Interviewer: The target is the triple tyrosine motif-containing protein from Clostridium perfringens.

Target sequence: STVASLNVSGNKYVGSTLKMEATANPQTDTLYKLWVCDRSTDTWTVLSDWSSKNSIDYVPKKAGRYTFTVHVKHKNSSNVNEDDYKSMDVNVASPKSTVASLNVSGNKYVGSTLKMEATA

Starting nanobody, numbered sequentially: QVQLQESGGGLVQAGDSLRLSCAASGRTLSNYSMGWFRQAPGKEREFVAASLPIREYGDSVKGRFTISRNNAKNTVYLQMNSLKPEDTAVYYCVAIKLVGITGTRFGSGNDYWGQGTQVTVSS

In silico complex, binder last:
Amino acid sequence: STVASLNVSGNKYVGSTLKMEATANPQTDTLYKLWVCDRSTDTWTVLSDWSSKNSIDYVPKKAGRYTFTVHVKHKNSSNVNEDDYKSMDVNVASPKSTVASLNVSGNKYVGSTLKMEATA
Amino acid sequence: QVQLQESGGGLVQAGDSLRLSCAASGRTLSNYSMGWFRQAPGKEREFVAASLPIREYGDSVKGRFTISRNNAKNTVYLQMNSLKPEDTAVYYCVAIKLVGITGTRFGSGNDYWGQGTQVTVSS
Repeated sequence: STVASLNVSGNKYVGSTLKMEATANPQTDTLYKLWVCDRSTDTWTVLSDWSSKNSIDYVPKKAGRYTFTVHVKHKNSSNVNEDDYKSMDVNVASPKSTVASLNVSGNKYVGSTLKMEATA
Repeated sequence: QVQLQESGGGLVQAGDSLRLSCAASGRTLSNYSMGWFRQAPGKEREFVAASLPIREYGDSVKGRFTISRNNAKNTVYLQMNSLKPEDTAVYYCVAIKLVGITGTRFGSGNDYWGQGTQVTVSS
């Protein structure tokens, strides 16, 4: 079996759900093993072990670069490991903070103290 | 239990090629990444190559060394081209378990190491 496609969709921010999807030739009779690496630690995780499951959701907990990898093999293959693989990198950002309000309070004449407050 | 057997080391001249082999026995290593480390005298162990989940190489050997696998025989190979005297070291085959955890690729405590094979590159 060979990998036909690998895609990772969704908003690329910490806490967002990413969807990893792969396809193969042949589309039937192919087993998939799905992996991700957190490149800040070079730590690999098996997201889904050998099965017909060709997609999975993943929620990253840290910002940084991730490598998603799919292994494929024919269900009748005698190979211990993959017939083929494909990888792609995804950069995950921290959620943004924005200023929600900005207020100035106190007496607004010469010699007075003003207080500045912001919310996000 | 897993046993790793390296072979193919020896004395060669700068510019030569050499192929190392590592055969695993005892059990199937479907959830292990097999690879190579090396250690020169007086230096720390250095990552050379890993075969799974993707093929990766240490910076000092990229473009010259190639890792490959015979999945049917639980064997990994290291093809070393354009050898230099600084490649002189004991080369170790390593098997690192990656099943279902967020472990490091190397030095996880569940690693298997071969006995090592000497590669000497003369100028």

Designer: All structures and binding outcomes here are computed predictions, not laboratory measurements.

Interviewer: What does I54F+G103A+R105K do to the nanobody?

Designer: In CDR2, I54 rests against the target's W44, T69 and Y85. In CDR3, G103 grazes target residues D42 to W44, and R105 lies against W44. The variant is predicted to bind far more weakly, with no reliable placement on the target. Phenylalanine may be too bulky, though any of the changes could be responsible.

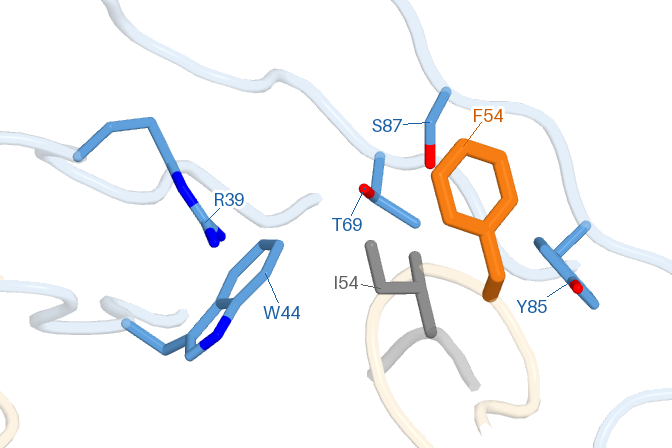
I54F near the target's W44, T69 and Y85, with the old side chain gray, the new one orange and target residues blue. Each close-up shows one of several predicted models, with close polar atoms joined by dashes; some don't hold up in repeat predictions, and the text doesn't count them.

Interviewer: And I54F+L98M+G103A, again from the start?

Designer: This spares R105 and replaces L98, which leans on the target's W35. The set is predicted to be strongly deleterious, again without a credible binding position. Suspicion falls on the shared changes, I54F and G103A.

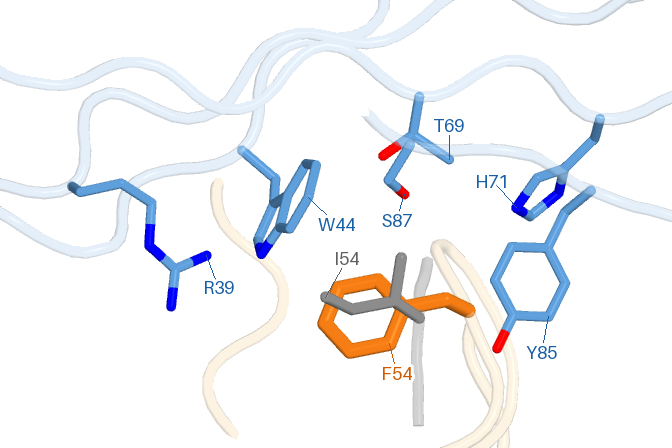
I54F beside the target's W44, T69, H71 and Y85.

Interviewer: What about L52I+P53A+T102G+T104V?

Designer: The binder's L52, T102 and T104 only brush the target. P53 sits against its W35 and W44, with a backbone hydrogen bond to H71. This design is predicted to bind more tightly and becomes the incumbent. I52 reaches both tryptophans, while A53 keeps proline's contacts and adds T69. G102 and V104 form backbone-to-backbone hydrogen bonds with the target's V46 and W44. Better burial of the aromatic rings and pairing along a target strand probably outweigh the binder's lost N31 hydrogen bond to K33.

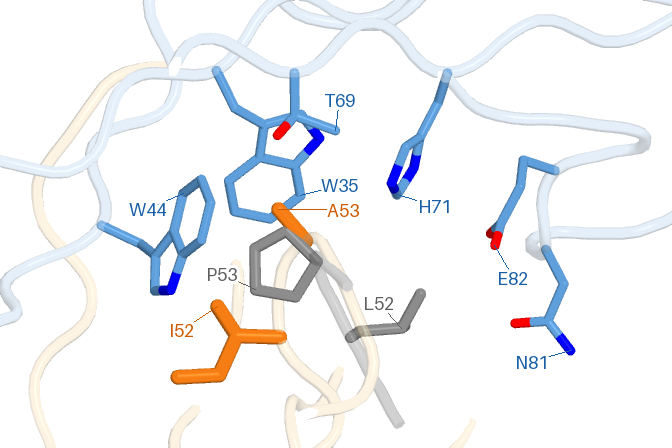
P53A and L52I with the target's W35, W44, T69 and H71.

Interviewer: How does I54T+E56P+L98I compare with that incumbent?

Designer: I54 and L98 hold their original contacts, and E56 has a salt bridge to the target's R39 and a hydrogen bond to W44. The variant is predicted to bind much more weakly and finds no convincing position. Proline cannot replace those polar interactions, and threonine offers less nonpolar surface, so either could contribute.

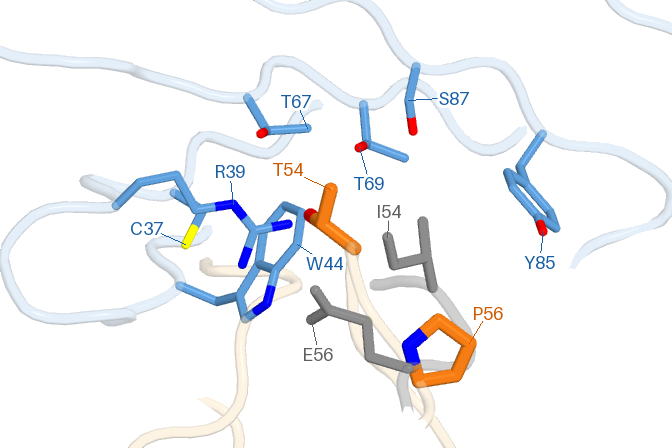
I54T and E56P, overlaid on the incumbent's pose, near the target's R39, W44 and Y85.

Interviewer: What happens with I52T+G100D+V104I?

Designer: I52 touches both tryptophans, G100 skims the target's V46 and D49, and V104 pairs with W44's backbone. The combination is predicted to be deleterious. T52 hydrogen-bonds to W44 but loses W35, while I104 keeps the pairing and reaches W35. D100 puts a negative charge near the target's D49, so repulsion may add to the cost of a more polar residue at 52.

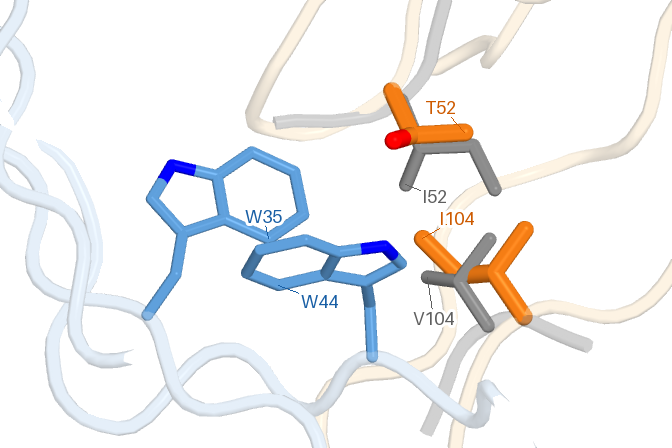
V104I and I52T against the target's W35 and W44.

Interviewer: And S30D+I54V+E56S?

Designer: S30, in CDR1, contacts the target's V80, I54 lies among W44, T69 and Y85, and E56 engages R39 and W44. Weaker binding is predicted. D30 leaves V80, V54 loses T69, and S56 holds nothing steadily. The binder shifts, gaining hydrogen bonds elsewhere but giving up L98's contact with W35 and V104's backbone pairing. The shorter CDR2 side chains may anchor it less well.

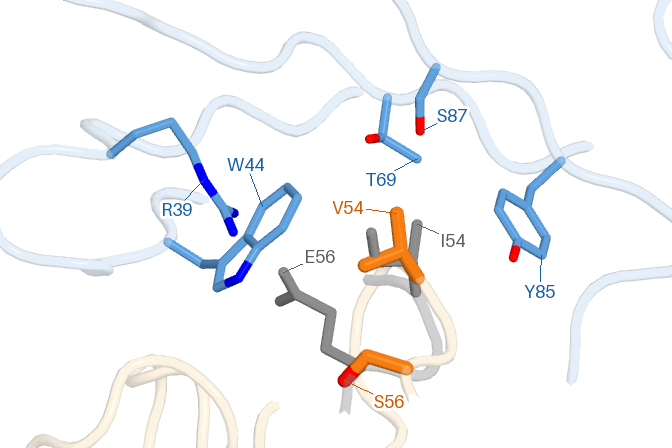
I54V and E56S near the target's R39, W44, T69 and Y85.

Interviewer: Where does I54Y+G100K+R105S lead?

Designer: I54 occupies its patch by W44, whereas G100 and R105 make only glancing contact. This round is predicted to be strongly deleterious, and no dependable complex emerges. Lysine might be expected to suit the target's D49, but any benefit is hidden, perhaps by crowding from an aromatic ring at 54.

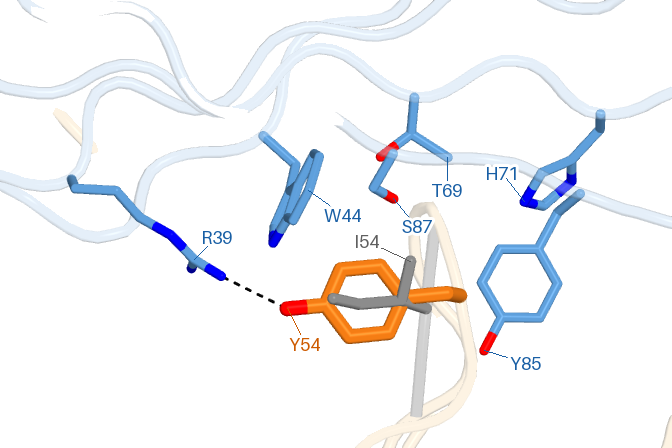
I54Y among the target's W44, T69, H71 and Y85.

Interviewer: What of I52Y+I54W+G103N?

Designer: Both isoleucines press on the target's W44, and G103 lightly touches W44 and T45. The design is predicted to bind far more weakly, with its placement unresolved. Large rings plausibly overfill a space already lined with the target's own aromatics.

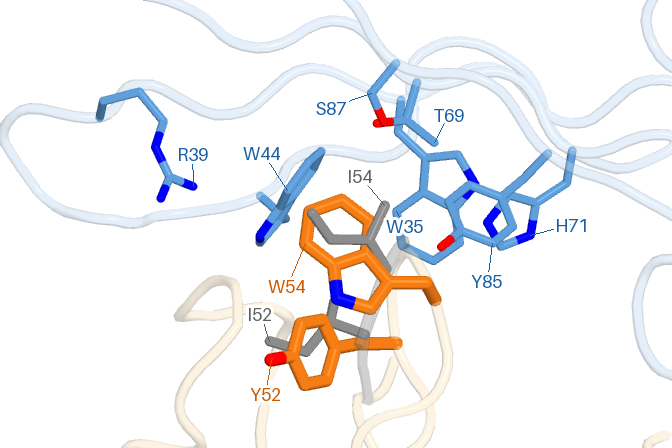
I54W and I52Y around the target's W35, W44 and Y85.

Interviewer: How about A53P+I54P+V104L+R105K?

Designer: A53 and I54 cover the aromatic patch, V104 bonds to W44's backbone, and R105 grazes the target's T41 and T43. Much weaker binding is predicted, without a trustworthy arrangement. Proline at 53 is accommodated in the starting design, but consecutive prolines may distort CDR2.

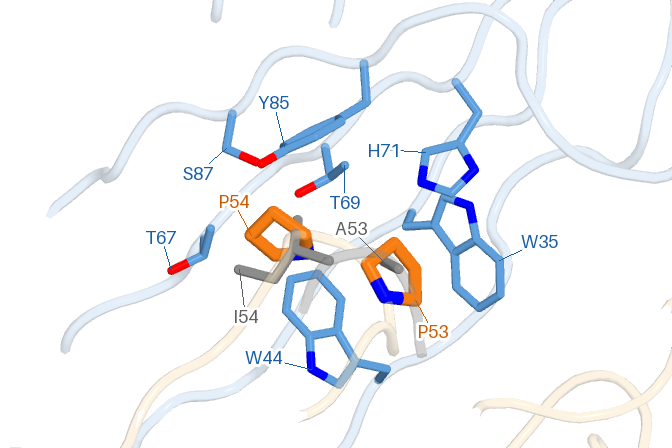
I54P and A53P near the target's W35, W44, H71 and Y85.

Interviewer: What does L29I+L98I+G103E do?

Designer: L29 has no lasting target contact, L98 rests on W35, and G103 skims W44 and T45. These changes are predicted to be beneficial, giving a new incumbent. E103 settles against the target's T43, and the binder's E56 now also lies against W44. I29 stays off the interface, and I98 only brushes K33 and V46. The added packing may explain the gain, though no change is isolated.

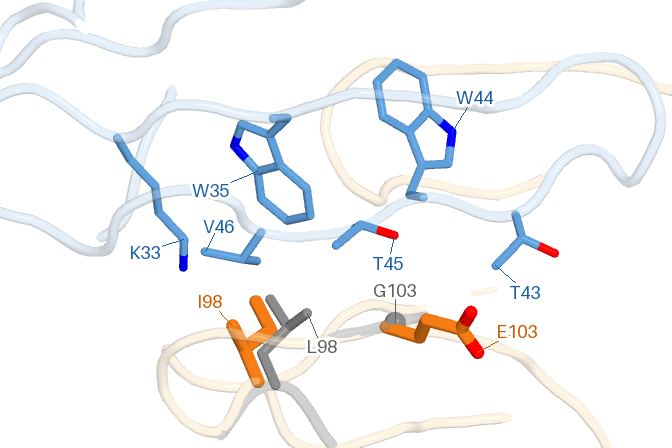
L98I and G103E with the target's K33, W35, T43 and V46.

Interviewer: And S33A+K97L+R105K on that design?

Designer: The binder's S33 and K97 have no stable contact with the target, and R105 just reaches T43. The variant is predicted to bind more tightly and takes over as incumbent. A33 and L97 still make no steady contact, and K105 remains marginal, so the contacts don't explain the result.

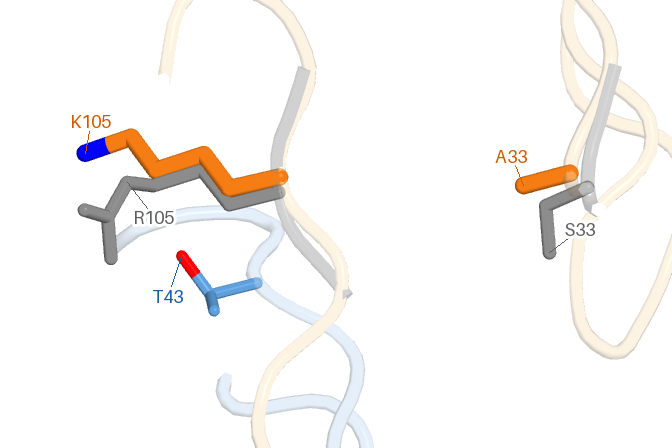
R105K and S33A, shown with the target's T43.

Interviewer: What comes of S30T+I98Y+G100S?

Designer: In this incumbent, S30 touches the target's V80 and hydrogen-bonds through its backbone to N81. I98 rests on W35, and G100 skims V46 and D49. The set is predicted to be deleterious. T30 keeps V80 but trades the N81 bond for one to N79's backbone, Y98 stays on W35, and S100 meets D49. Losing the N81 bond may matter, but the cause is unclear.

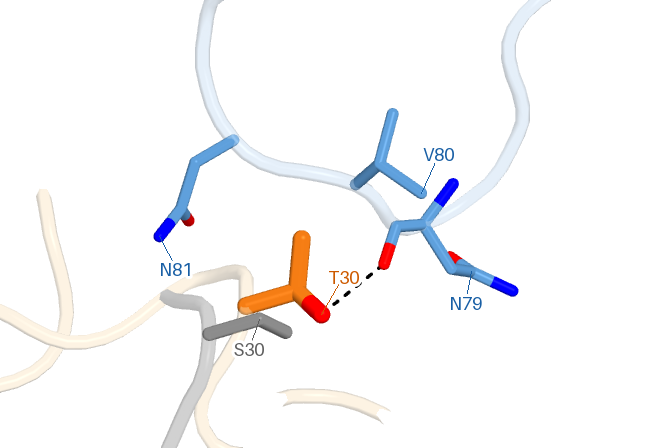
S30T beside the target's N79, V80 and N81.

Interviewer: What about I52L+I54P+I101V?

Designer: I52 contacts the target's W35 and W44, I54 contacts W44 and Y85, and I101 lightly touches V46 through D49. Binding is predicted to be far weaker. L52 loses W35, although P54 keeps its partners and V101 gains packing against L47. Leucine's different branching may fit less well, and proline may strain the loop.

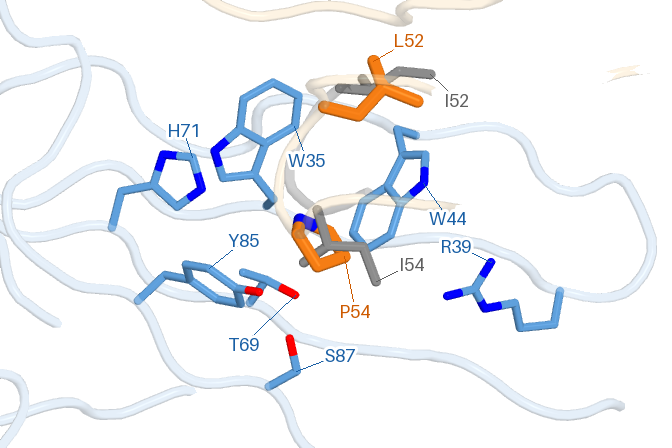
I54P and I52L with the target's W35, W44 and Y85.

Interviewer: And S30N+G100Q+V104A?

Designer: S30 engages the target's V80 and N81, G100 is peripheral, and V104 pairs with W44. The changes are predicted to be strongly deleterious. N30 keeps V80 but loses the N81 bond, Q100 only grazes D49, and A104 preserves the pairing. Alanine may support the strand less well than valine, but the contacts hardly account for so large a drop.

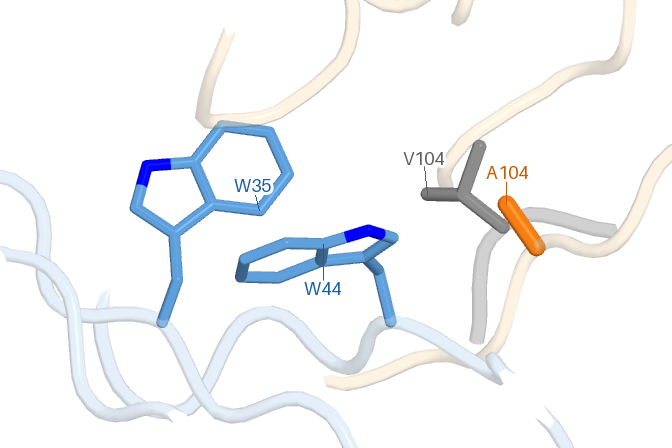
V104A near the target's W35 and W44.

Interviewer: What happens when I52L+A53P+G102T restores those starting residues?

Designer: I52 and A53 cover both tryptophans, A53 also meets T69 and H71, and G102 pairs with the target's V46. The variant is predicted to bind more weakly. L52 leaves the tryptophans, P53 loses T69, and the binder's E56 lets go of W44, despite some new contacts elsewhere. T102 keeps the V46 bond, so that pairing does not require glycine, and the loss more likely arises in CDR2.

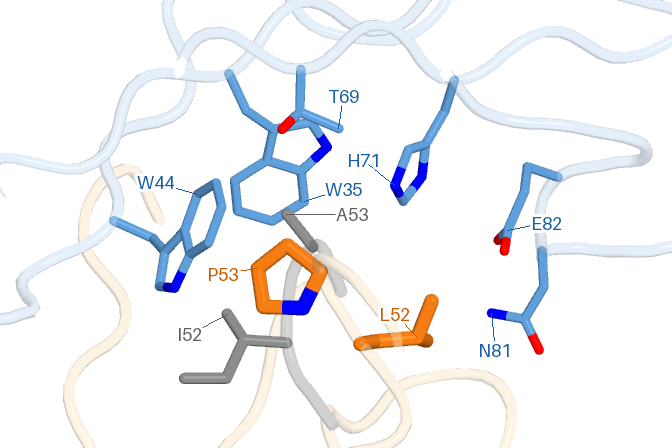
A53P and I52L with the target's W35, W44, T69 and H71.

Interviewer: Which design comes out best overall?

Designer: The one carrying L29I+S33A+L52I+P53A+K97L+L98I+T102G+G103E+T104V+R105K. It is predicted to bind far more tightly than the start, with moderate confidence in the modelled interface.

Its sequence: QVQLQESGGGLVQAGDSLRLSCAASGRTISNYAMGWFRQAPGKEREFVAASIAIREYGDSVKGRFTISRNNAKNTVYLQMNSLKPEDTAVYYCVAILIVGIGEVKFGSGNDYWGQGTQVTVSS

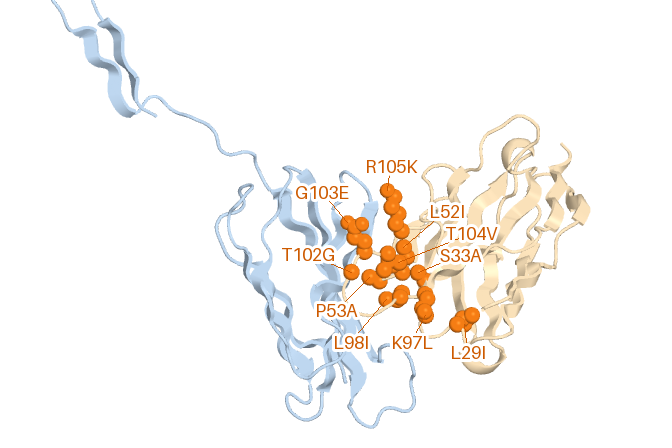
The whole final complex, with the target pale blue, the binder pale orange and side chains that differ from the start as orange spheres.

Interviewer: What does this target want from a binder?

Designer: The predictions favor compact nonpolar side chains over the target's W35, W44, T69 and Y85: isoleucine at binder positions 52 and 54, alanine at 53, and an aliphatic residue at 98. Around that core, they favor E56 opposite R39 and S30 beside V80 and N81. In CDR3, they favor backbone pairing from G102 and V104 to V46 and W44, with E103 against T43.

They disfavor aromatics or proline at 54, removing the acid at 56, and placing an acid near the target's D49. Every variant that replaces I54 or G100 is predicted to bind more weakly. Because changes always come in groups, these preferences for individual positions remain inferences.